A nanobody against a YlbF family regulator

The target is a YlbF family regulator from Flavobacteriales, or possibly one domain of it, and the binder is a 121-residue nanobody. Every structure and binding outcome described here is a computational prediction, not a measurement.

Target sequence: MDIDGFRAELETRLLIEKEYIIQELSSIDDDQERLELLGKFNEKYKELIKRLANENGIELNAPYQNKSNPSNSENLSYEQIILGKTMSIYEKLVEELYEEIAMIRKHKH

Starting design: QVQLVETGGGLVQPGGSLRLSCTASGFTIRNSFMHWVRQAPGKGLEWLSSIVPKIDLKSYADSVKGRFTISRDNAKNTLYLQMNSLQPDDTAVYFCARTSPYFIGSPPDYWGQGTQVTVSS

Structure prediction before any mutation:
């Protein structure tokens, strides 16, 4: 699996996890519990990267193979590349969760 | 670049009030976890209050709950700490700080230089 395929599969799994979080939010009235759910989403992001890497035989700590820079001493790890390529997806989904919480709070009051 | 500047500190009598301001540049306060932290003479850092990105959800340390109020003005890109019923043990340097909205519980990545508050008769 190349990095673009990893990114696409991770986005799919993160969208599923976001929908589960939104479903849980609908039954919660306490703002501190809502923040705890956001923390769970952060944990899911990290967990899904590890799980998807394991499913595809990717060693996250290994140097990323870059044809234009063959020296391992200067290569970023696979994890660093994956985070760099997927962070904007994760951040967008977190923004949507903050907006959902804001709407729920406004509706209930 | 990213900068946080605290103002509004000074000398106040016991029972008095002050409002601290923290003006941000290089980022939007509305989109960040923002905090107030203090350091009394010869002591460590004490977290006081936080405000959540985009929504008006606030938290406070027990030592200041009911006396201090965190708020922000998104149009001025400024964070506030309203401090009431000040006592001598509130004497400290007060800092504002920012953490990423995406990694809840991470340590602050930006700090202000601090403003001195002295509560003395």
């Amino acid at each position: 699996m190349d990095i673009d395929g990893f990114r696409a599969e991770l986005e799919t799994r993160l969208l599923i996890e976001k929908e589960y979080i939104i479903q849980e939010l609908s039954s919660i009235d306490d703002d501190q519990e809502r923040l705890e759910l956001l923390g769970k989403f952060n944990e899911k992001y990290k967990e899904l990267i590890k799980r998807l890497a394991n499913e595809n035989g990717i060693e996250l700590n290994a140097p990323y193979q870059n044809k234009s820079n063959p020296s391992n001493s200067e290569n970023l790890s696979y994890e660093q590349i994956i985070l760099g390529k997927t962070m904007s997806i994760y951040e967008k989904l977190v923004e949507e969760l903050y907006e959902e919480i804001a709407m729920i709070r406004k509706h209930k009051h | 670049q990213v900068q946080l500047v605290e103002t509004g500190g000074g000398l106040v009598q016991p029972g008095g009030s002050l409002r601290l301001s923290c003006t941000a540049s290089g980022f939007t306060i509305r989109n960040s976890f923002m905090h107030w932290v203090r350091q009394a003479p010869g002591k460590g850092l004490e977290w006081l209050s936080s405000i959540v990105p985009k929504i008006d959800l606030k938290s406070y340390a027990d030592s200041v709950k009911g006396r201090f109020t965190i708020s922000r003005d998104n149009a001025k890109n400024t964070l506030y700490l309203q401090m009431n019923s000040l006592q001598p043990d509130d004497t400290a340097v007060y800092f504002c700080a920012r953490t990423s909205p995406y990694f809840i519980g991470s340590p602050p990545d930006y700090w202000g230089q601090g403003t001195q508050v002295t509560v003395s008769s």

Residues are numbered sequentially along each chain, not by an antibody scheme. The starting design sets all three complementarity-determining regions (CDRs) against a helical face of the target. Phe33 of CDR1, with Val52 and Leu57 of CDR2, gathers around target Leu35, and Leu57 also reaches target Asp31. Val52 and Pro53 lean on target Tyr98, while Lys54 forms a salt bridge with target Glu95. Ile55 meets target Ile101 and Ala102, and Asp56 has a backbone hydrogen bond to target Arg105.

In CDR3, backbone hydrogen bonds link Pro101 to target Tyr98, and Tyr102 to target Asn42 and Tyr90. Tyr102 also lies along target Glu91, Val94 and Glu95, hydrogen bonding to the last. Phe103 rests on target Asn42, Met87 and Tyr90, and Ile104 on target Leu38. Each candidate is built from, and compared with, the incumbent, the best design so far.

1. With Tyr102Met, the binder likely ranks below the incumbent. The tyrosine lays a flat ring across target Val94 and hydrogen bonds to target Glu95, whereas the candidate has no reliably predicted pose. Methionine is hydrophobic but flexible and lacks a hydroxyl, so it probably substitutes poorly in both roles.

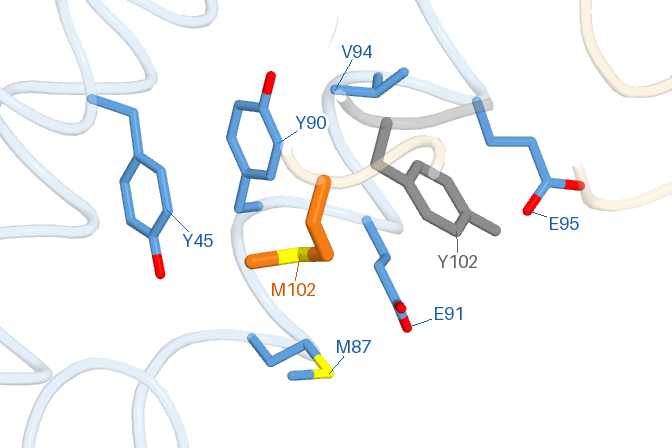
Binder Tyr102Met is shown with the old side chain in gray, the new one in orange, and target residues including Tyr90, Glu91, Val94 and Glu95 in blue. Throughout, dashed lines are the polar contacts of just the one model drawn; some don't hold up in repeat predictions, and the text doesn't count them.

2. After Tyr102Arg, the binder is predicted to hold the target more loosely than the incumbent does. A positive charge might seem suited to target Glu91 and Glu95, but no convincing complex emerges. Charge complementarity apparently cannot replace the fit of the tyrosine ring.

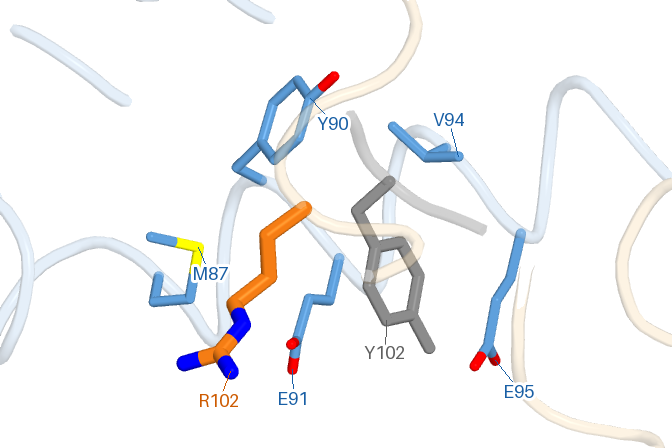
Binder Tyr102Arg appears beside target Met87, Tyr90, Glu91, Val94 and Glu95.

3. In silico, the affinity of the Pro101Leu candidate declines relative to the incumbent. The proline has a backbone hydrogen bond to target Tyr98; with leucine, the binder's placement becomes uncertain. Since leucine offers the same backbone carbonyl, a plausible cause is the loss of proline's restraint on CDR3.

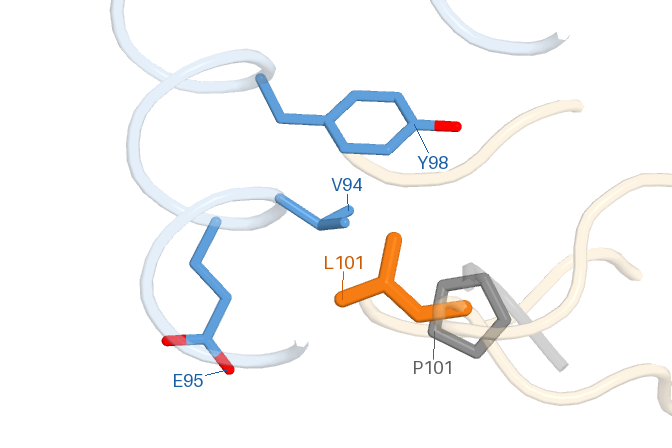
Binder Pro101Leu is drawn with target Val94, Glu95 and Tyr98.

4. Predicted affinity for Arg30Ser + Phe33Glu goes down. In the incumbent, Arg30 makes no lasting contact and Phe33 covers target Leu35. The candidate cannot be placed with confidence. A carboxylate beside a leucine is the likelier liability, although the effects of the two mutations are not separated.

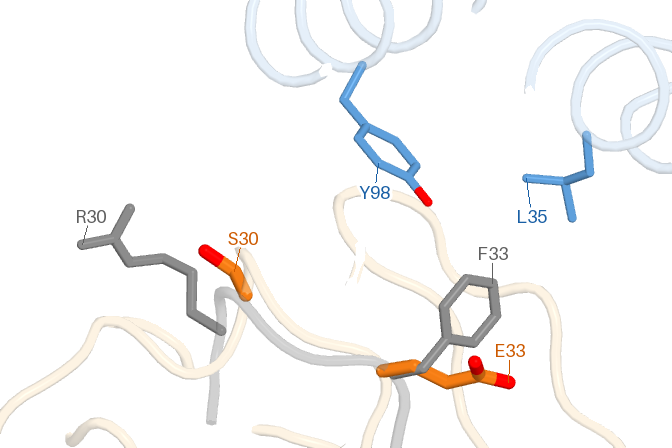
Binder Arg30Ser + Phe33Glu is shown with target Leu35 and Tyr98.

5. Pro101Val is expected to leave the nanobody a weaker binder. Again the pose is unresolved, so the fate of the hydrogen bond to target Tyr98 is unknown. That the smaller valine also loses suggests that proline's backbone geometry matters, beyond any question of bulk.

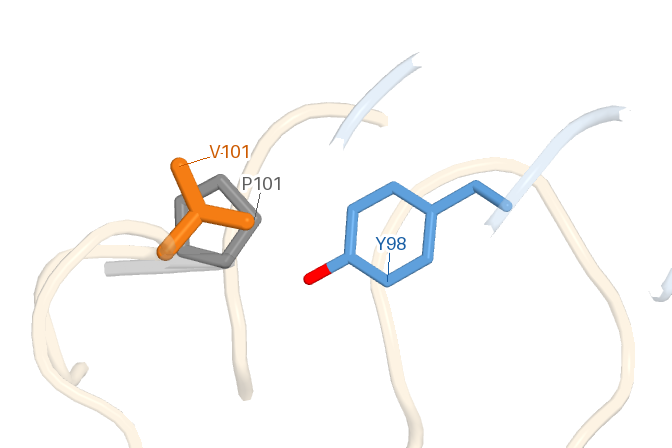
Binder Pro101Val appears next to target Tyr98.

6. With Asp56Ala + Ile104Thr, the binder is predicted to rank below the incumbent. The original residues supply a backbone hydrogen bond to target Arg105 and nonpolar contact with target Leu38, respectively, and the candidate yields no dependable pose. Losing the aspartate's charge or putting a hydroxyl near the leucine could each be costly, and this pair cannot distinguish them.

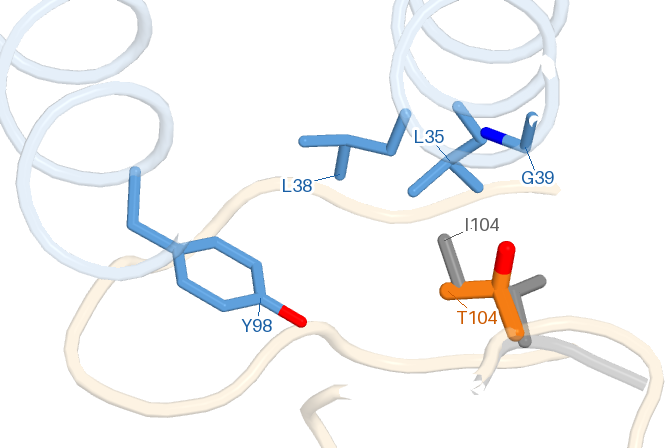
The binder's Ile104Thr mutation is drawn with target Leu35, Leu38, Gly39 and Tyr98.

7. After Lys54Asn, the modelled binder grips the target less tightly than the incumbent does. The lysine pairs with target Glu95, a salt bridge that the shorter, neutral asparagine cannot form. That loss is a reasonable explanation, though the new complex is too uncertain to confirm it.

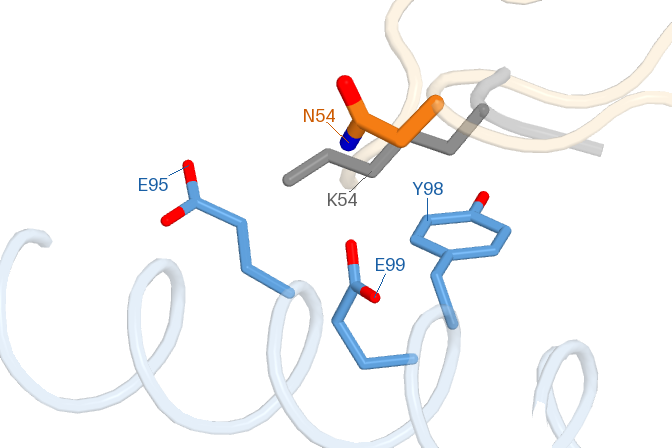
Binder Lys54Asn is shown near target Glu95, Tyr98 and Glu99.

8. The computed affinity of the Ile104Arg candidate falls short of the incumbent's. Isoleucine sits against target Leu38, while the arginine candidate has no well-defined binding mode. A long, charged side chain is probably ill suited to this nonpolar spot. The starting design remains the incumbent.

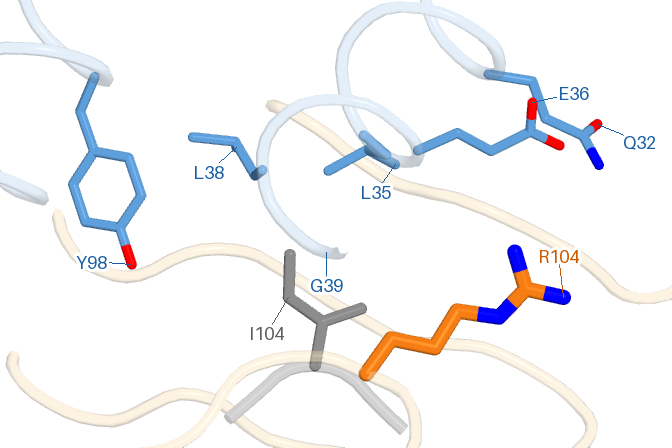
Binder Ile104Arg appears among target residues including Leu35, Glu36, Leu38 and Gly39.

9. Predicted affinity for Ile55Trp goes up. Where isoleucine touches target Ile101 and Ala102, tryptophan reaches target Leu38, Tyr98, Ile101 and Arg105. Binder Lys54 also settles against target Tyr98, while binder Asp56 loses its backbone hydrogen bond to target Arg105. The broad indole seems to span the neighboring helices well enough to outweigh that loss, and this candidate becomes the incumbent.

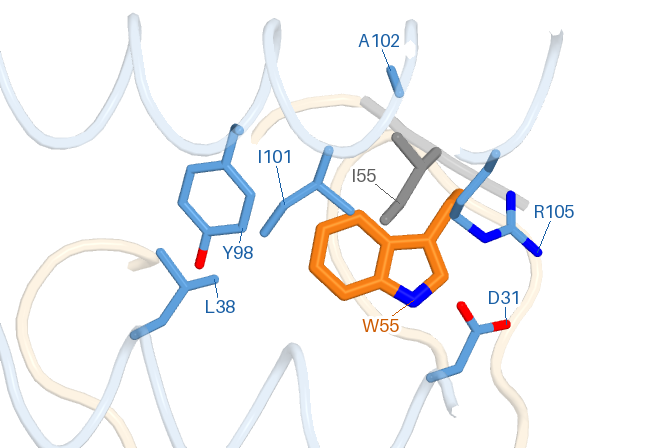
Binder Ile55Trp is drawn with target residues including Leu38, Tyr98, Ile101, Ala102 and Arg105.

10. Gly105Phe makes the nanobody a stronger binder in the prediction. Glycine has no persistent contact, whereas phenylalanine lies against target Glu36 and Gly39. A glycine in a target helix leaves a shallow patch of exposed backbone, and covering it with a flat ring probably accounts for the gain. Phe105 is carried forward with Trp55.

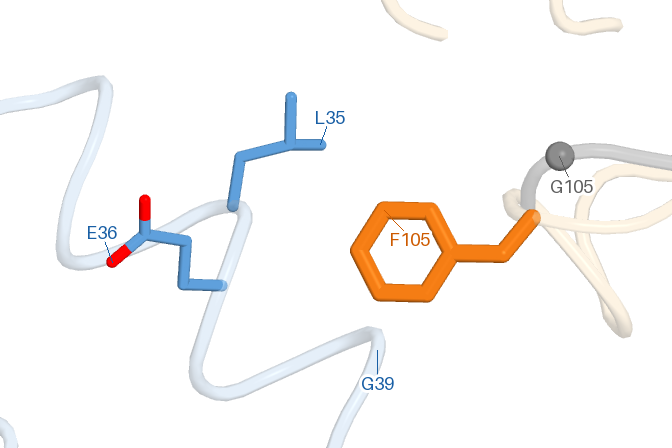
Binder Gly105Phe is shown beside target Leu35, Glu36 and Gly39.

11. With Ile104Thr, the binder likely ranks far below the incumbent. By now Ile104 contacts target Leu35, Leu38 and Gly39 and has a backbone hydrogen bond to target Asn42. Threonine retains only target Leu35, and a new contact between binder Leu57 and target Gln32 does not compensate. The smaller, more polar side chain appears to underfill the site. It may also have hurt candidate 6, although the background differs.

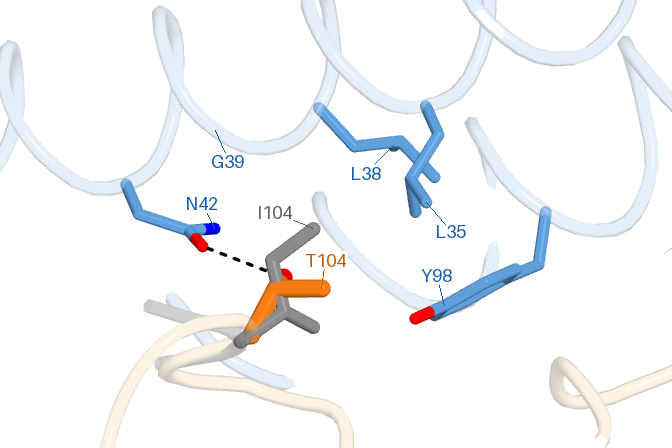
Binder Ile104Thr appears with target Leu35, Leu38, Gly39, Asn42 and Tyr98.

12. After Val52Ala + Leu57Tyr, the binder is predicted to hold the target more tightly than the incumbent does. Leu57 touches only target Asp31 in the incumbent, but tyrosine covers target Asp31, Gln32 and Leu35 and hydrogen bonds to the glutamine. Alanine merely grazes target Leu35, where valine rested, and binder Lys54 loses a salt bridge that the incumbent makes to target Glu99. The tyrosine may take over the packing that alanine gives up, but neither mutation is tested alone. Both enter the new incumbent.

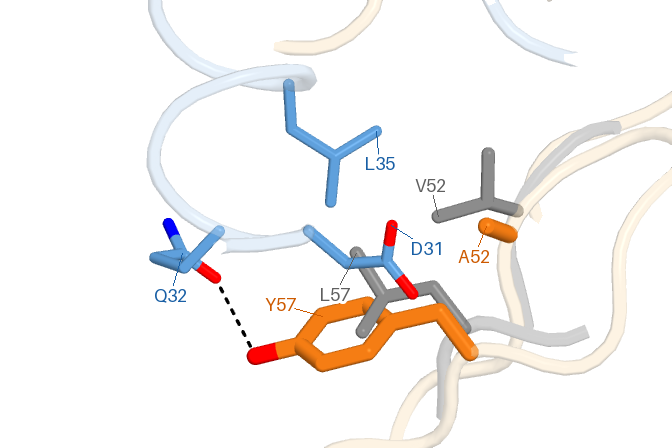
Binder Val52Ala + Leu57Tyr is drawn with target Asp31, Gln32 and Leu35.

13. In silico, the affinity of the Arg30Ile candidate is on par with the incumbent's. Neither side chain steadily engages the target, which presumably explains the indifference. The result fits the suspicion that Phe33Glu is the liability in candidate 4, without proving it. The incumbent keeps Arg30.

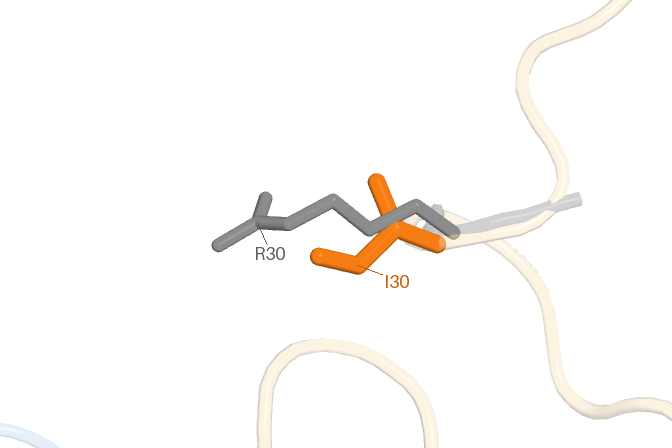
Binder Arg30Ile is shown with no target residue near enough to draw.

14. Predicted affinity for Pro53Val drops sharply. The proline ring rests on target Tyr98, and with valine no trustworthy pose is found. Proline both stacks well against aromatic rings and restricts the backbone, so the mutation may disturb this contact along with the loop that presents binder Lys54 and Trp55.

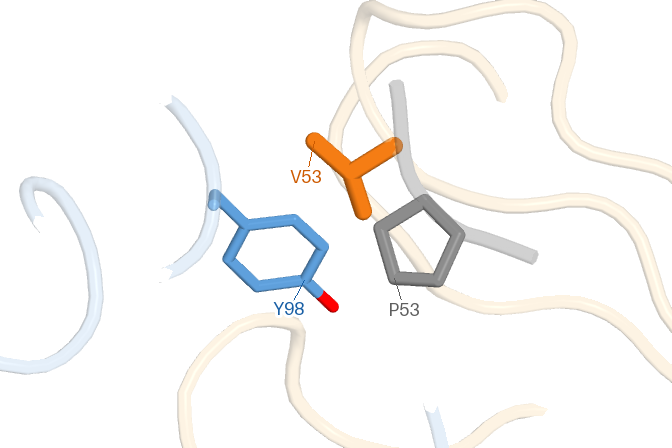
Binder Pro53Val appears alongside target Tyr98.

15. Pro101Phe is expected to leave the nanobody a much weaker binder. Phenylalanine keeps contact with target Tyr98 and adds target Val94 and Glu95, but lacks the proline's backbone hydrogen bond to that tyrosine. Binder Pro53 picks up such a bond, while binder Lys54 loses its salt bridge to target Glu95. The ring may crowd this ion pair, and the leucine and valine results point to a shared cost in losing proline's geometry.

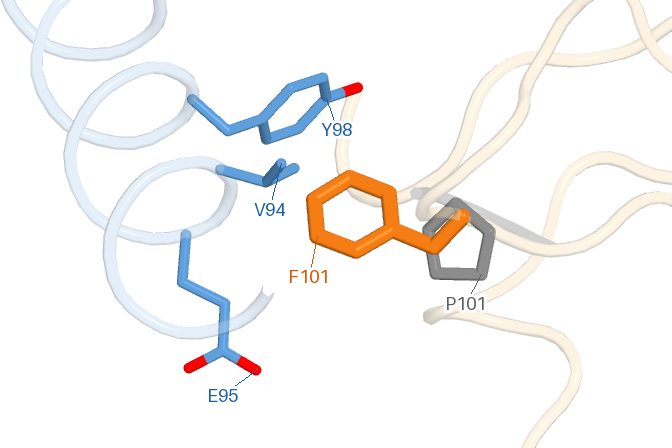
Binder Pro101Phe is drawn beside target Val94, Glu95 and Tyr98.

16. With Tyr102Ala, the binder is predicted to rank far below the incumbent. Alanine keeps the backbone hydrogen bond to target Tyr90 and touches that residue, but gives up target Glu91, Val94 and Glu95. Binder Tyr57 loses its packing against target Gln32, as does binder Phe105 against target Leu35. A salt bridge from binder Lys54 to target Glu99 does not offset these losses. Together with methionine and arginine, alanine suggests that the tyrosine side chain itself anchors this region.

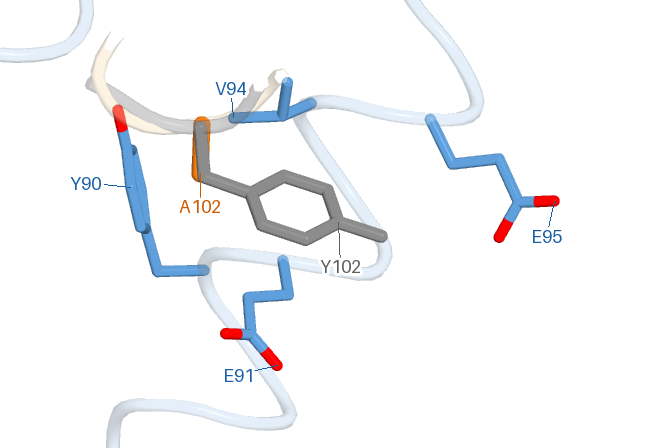
Binder Tyr102Ala is shown with target Tyr90, Glu91, Val94 and Glu95.

The best design overall is candidate 12, which carries Val52Ala + Ile55Trp + Leu57Tyr + Gly105Phe. It is predicted to bind far better than the starting design, and its interface is modelled with confidence.

Final design: QVQLVETGGGLVQPGGSLRLSCTASGFTIRNSFMHWVRQAPGKGLEWLSSIAPKWDYKSYADSVKGRFTISRDNAKNTLYLQMNSLQPDDTAVYFCARTSPYFIFSPPDYWGQGTQVTVSS

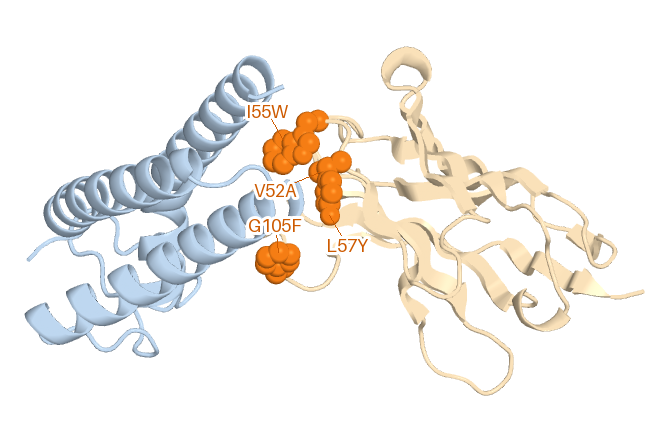
The whole final complex is shown with the target in pale blue, the binder in pale orange, and the side chains that differ from the start as orange spheres.

Against this target, the predictions favor a preserved core extended by aromatic side chains. The binder's core calls for tyrosine at 102 to cover target Val94 and hydrogen bond to target Glu95, lysine at 54 to pair with the same glutamate, and prolines at 53 and 101 against target Tyr98. Nonpolar isoleucine suits position 104, beside target Leu35 and Leu38. Binder Phe33 and Phe103 also line the interface, though the first is changed only in a pair and the second is untested.

The favored extensions are tryptophan at 55 toward target Tyr98 and Ile101, phenylalanine at 105 over target Gly39, and tyrosine at 57 near target Gln32, accompanied by alanine at 52. Binder position 30 seems to matter little. The predictions argue against replacing either proline, neutralizing Lys54, trading Tyr102 for a small or flexible side chain, or bringing polar or charged replacements into the nonpolar patch around target Leu35 and Leu38.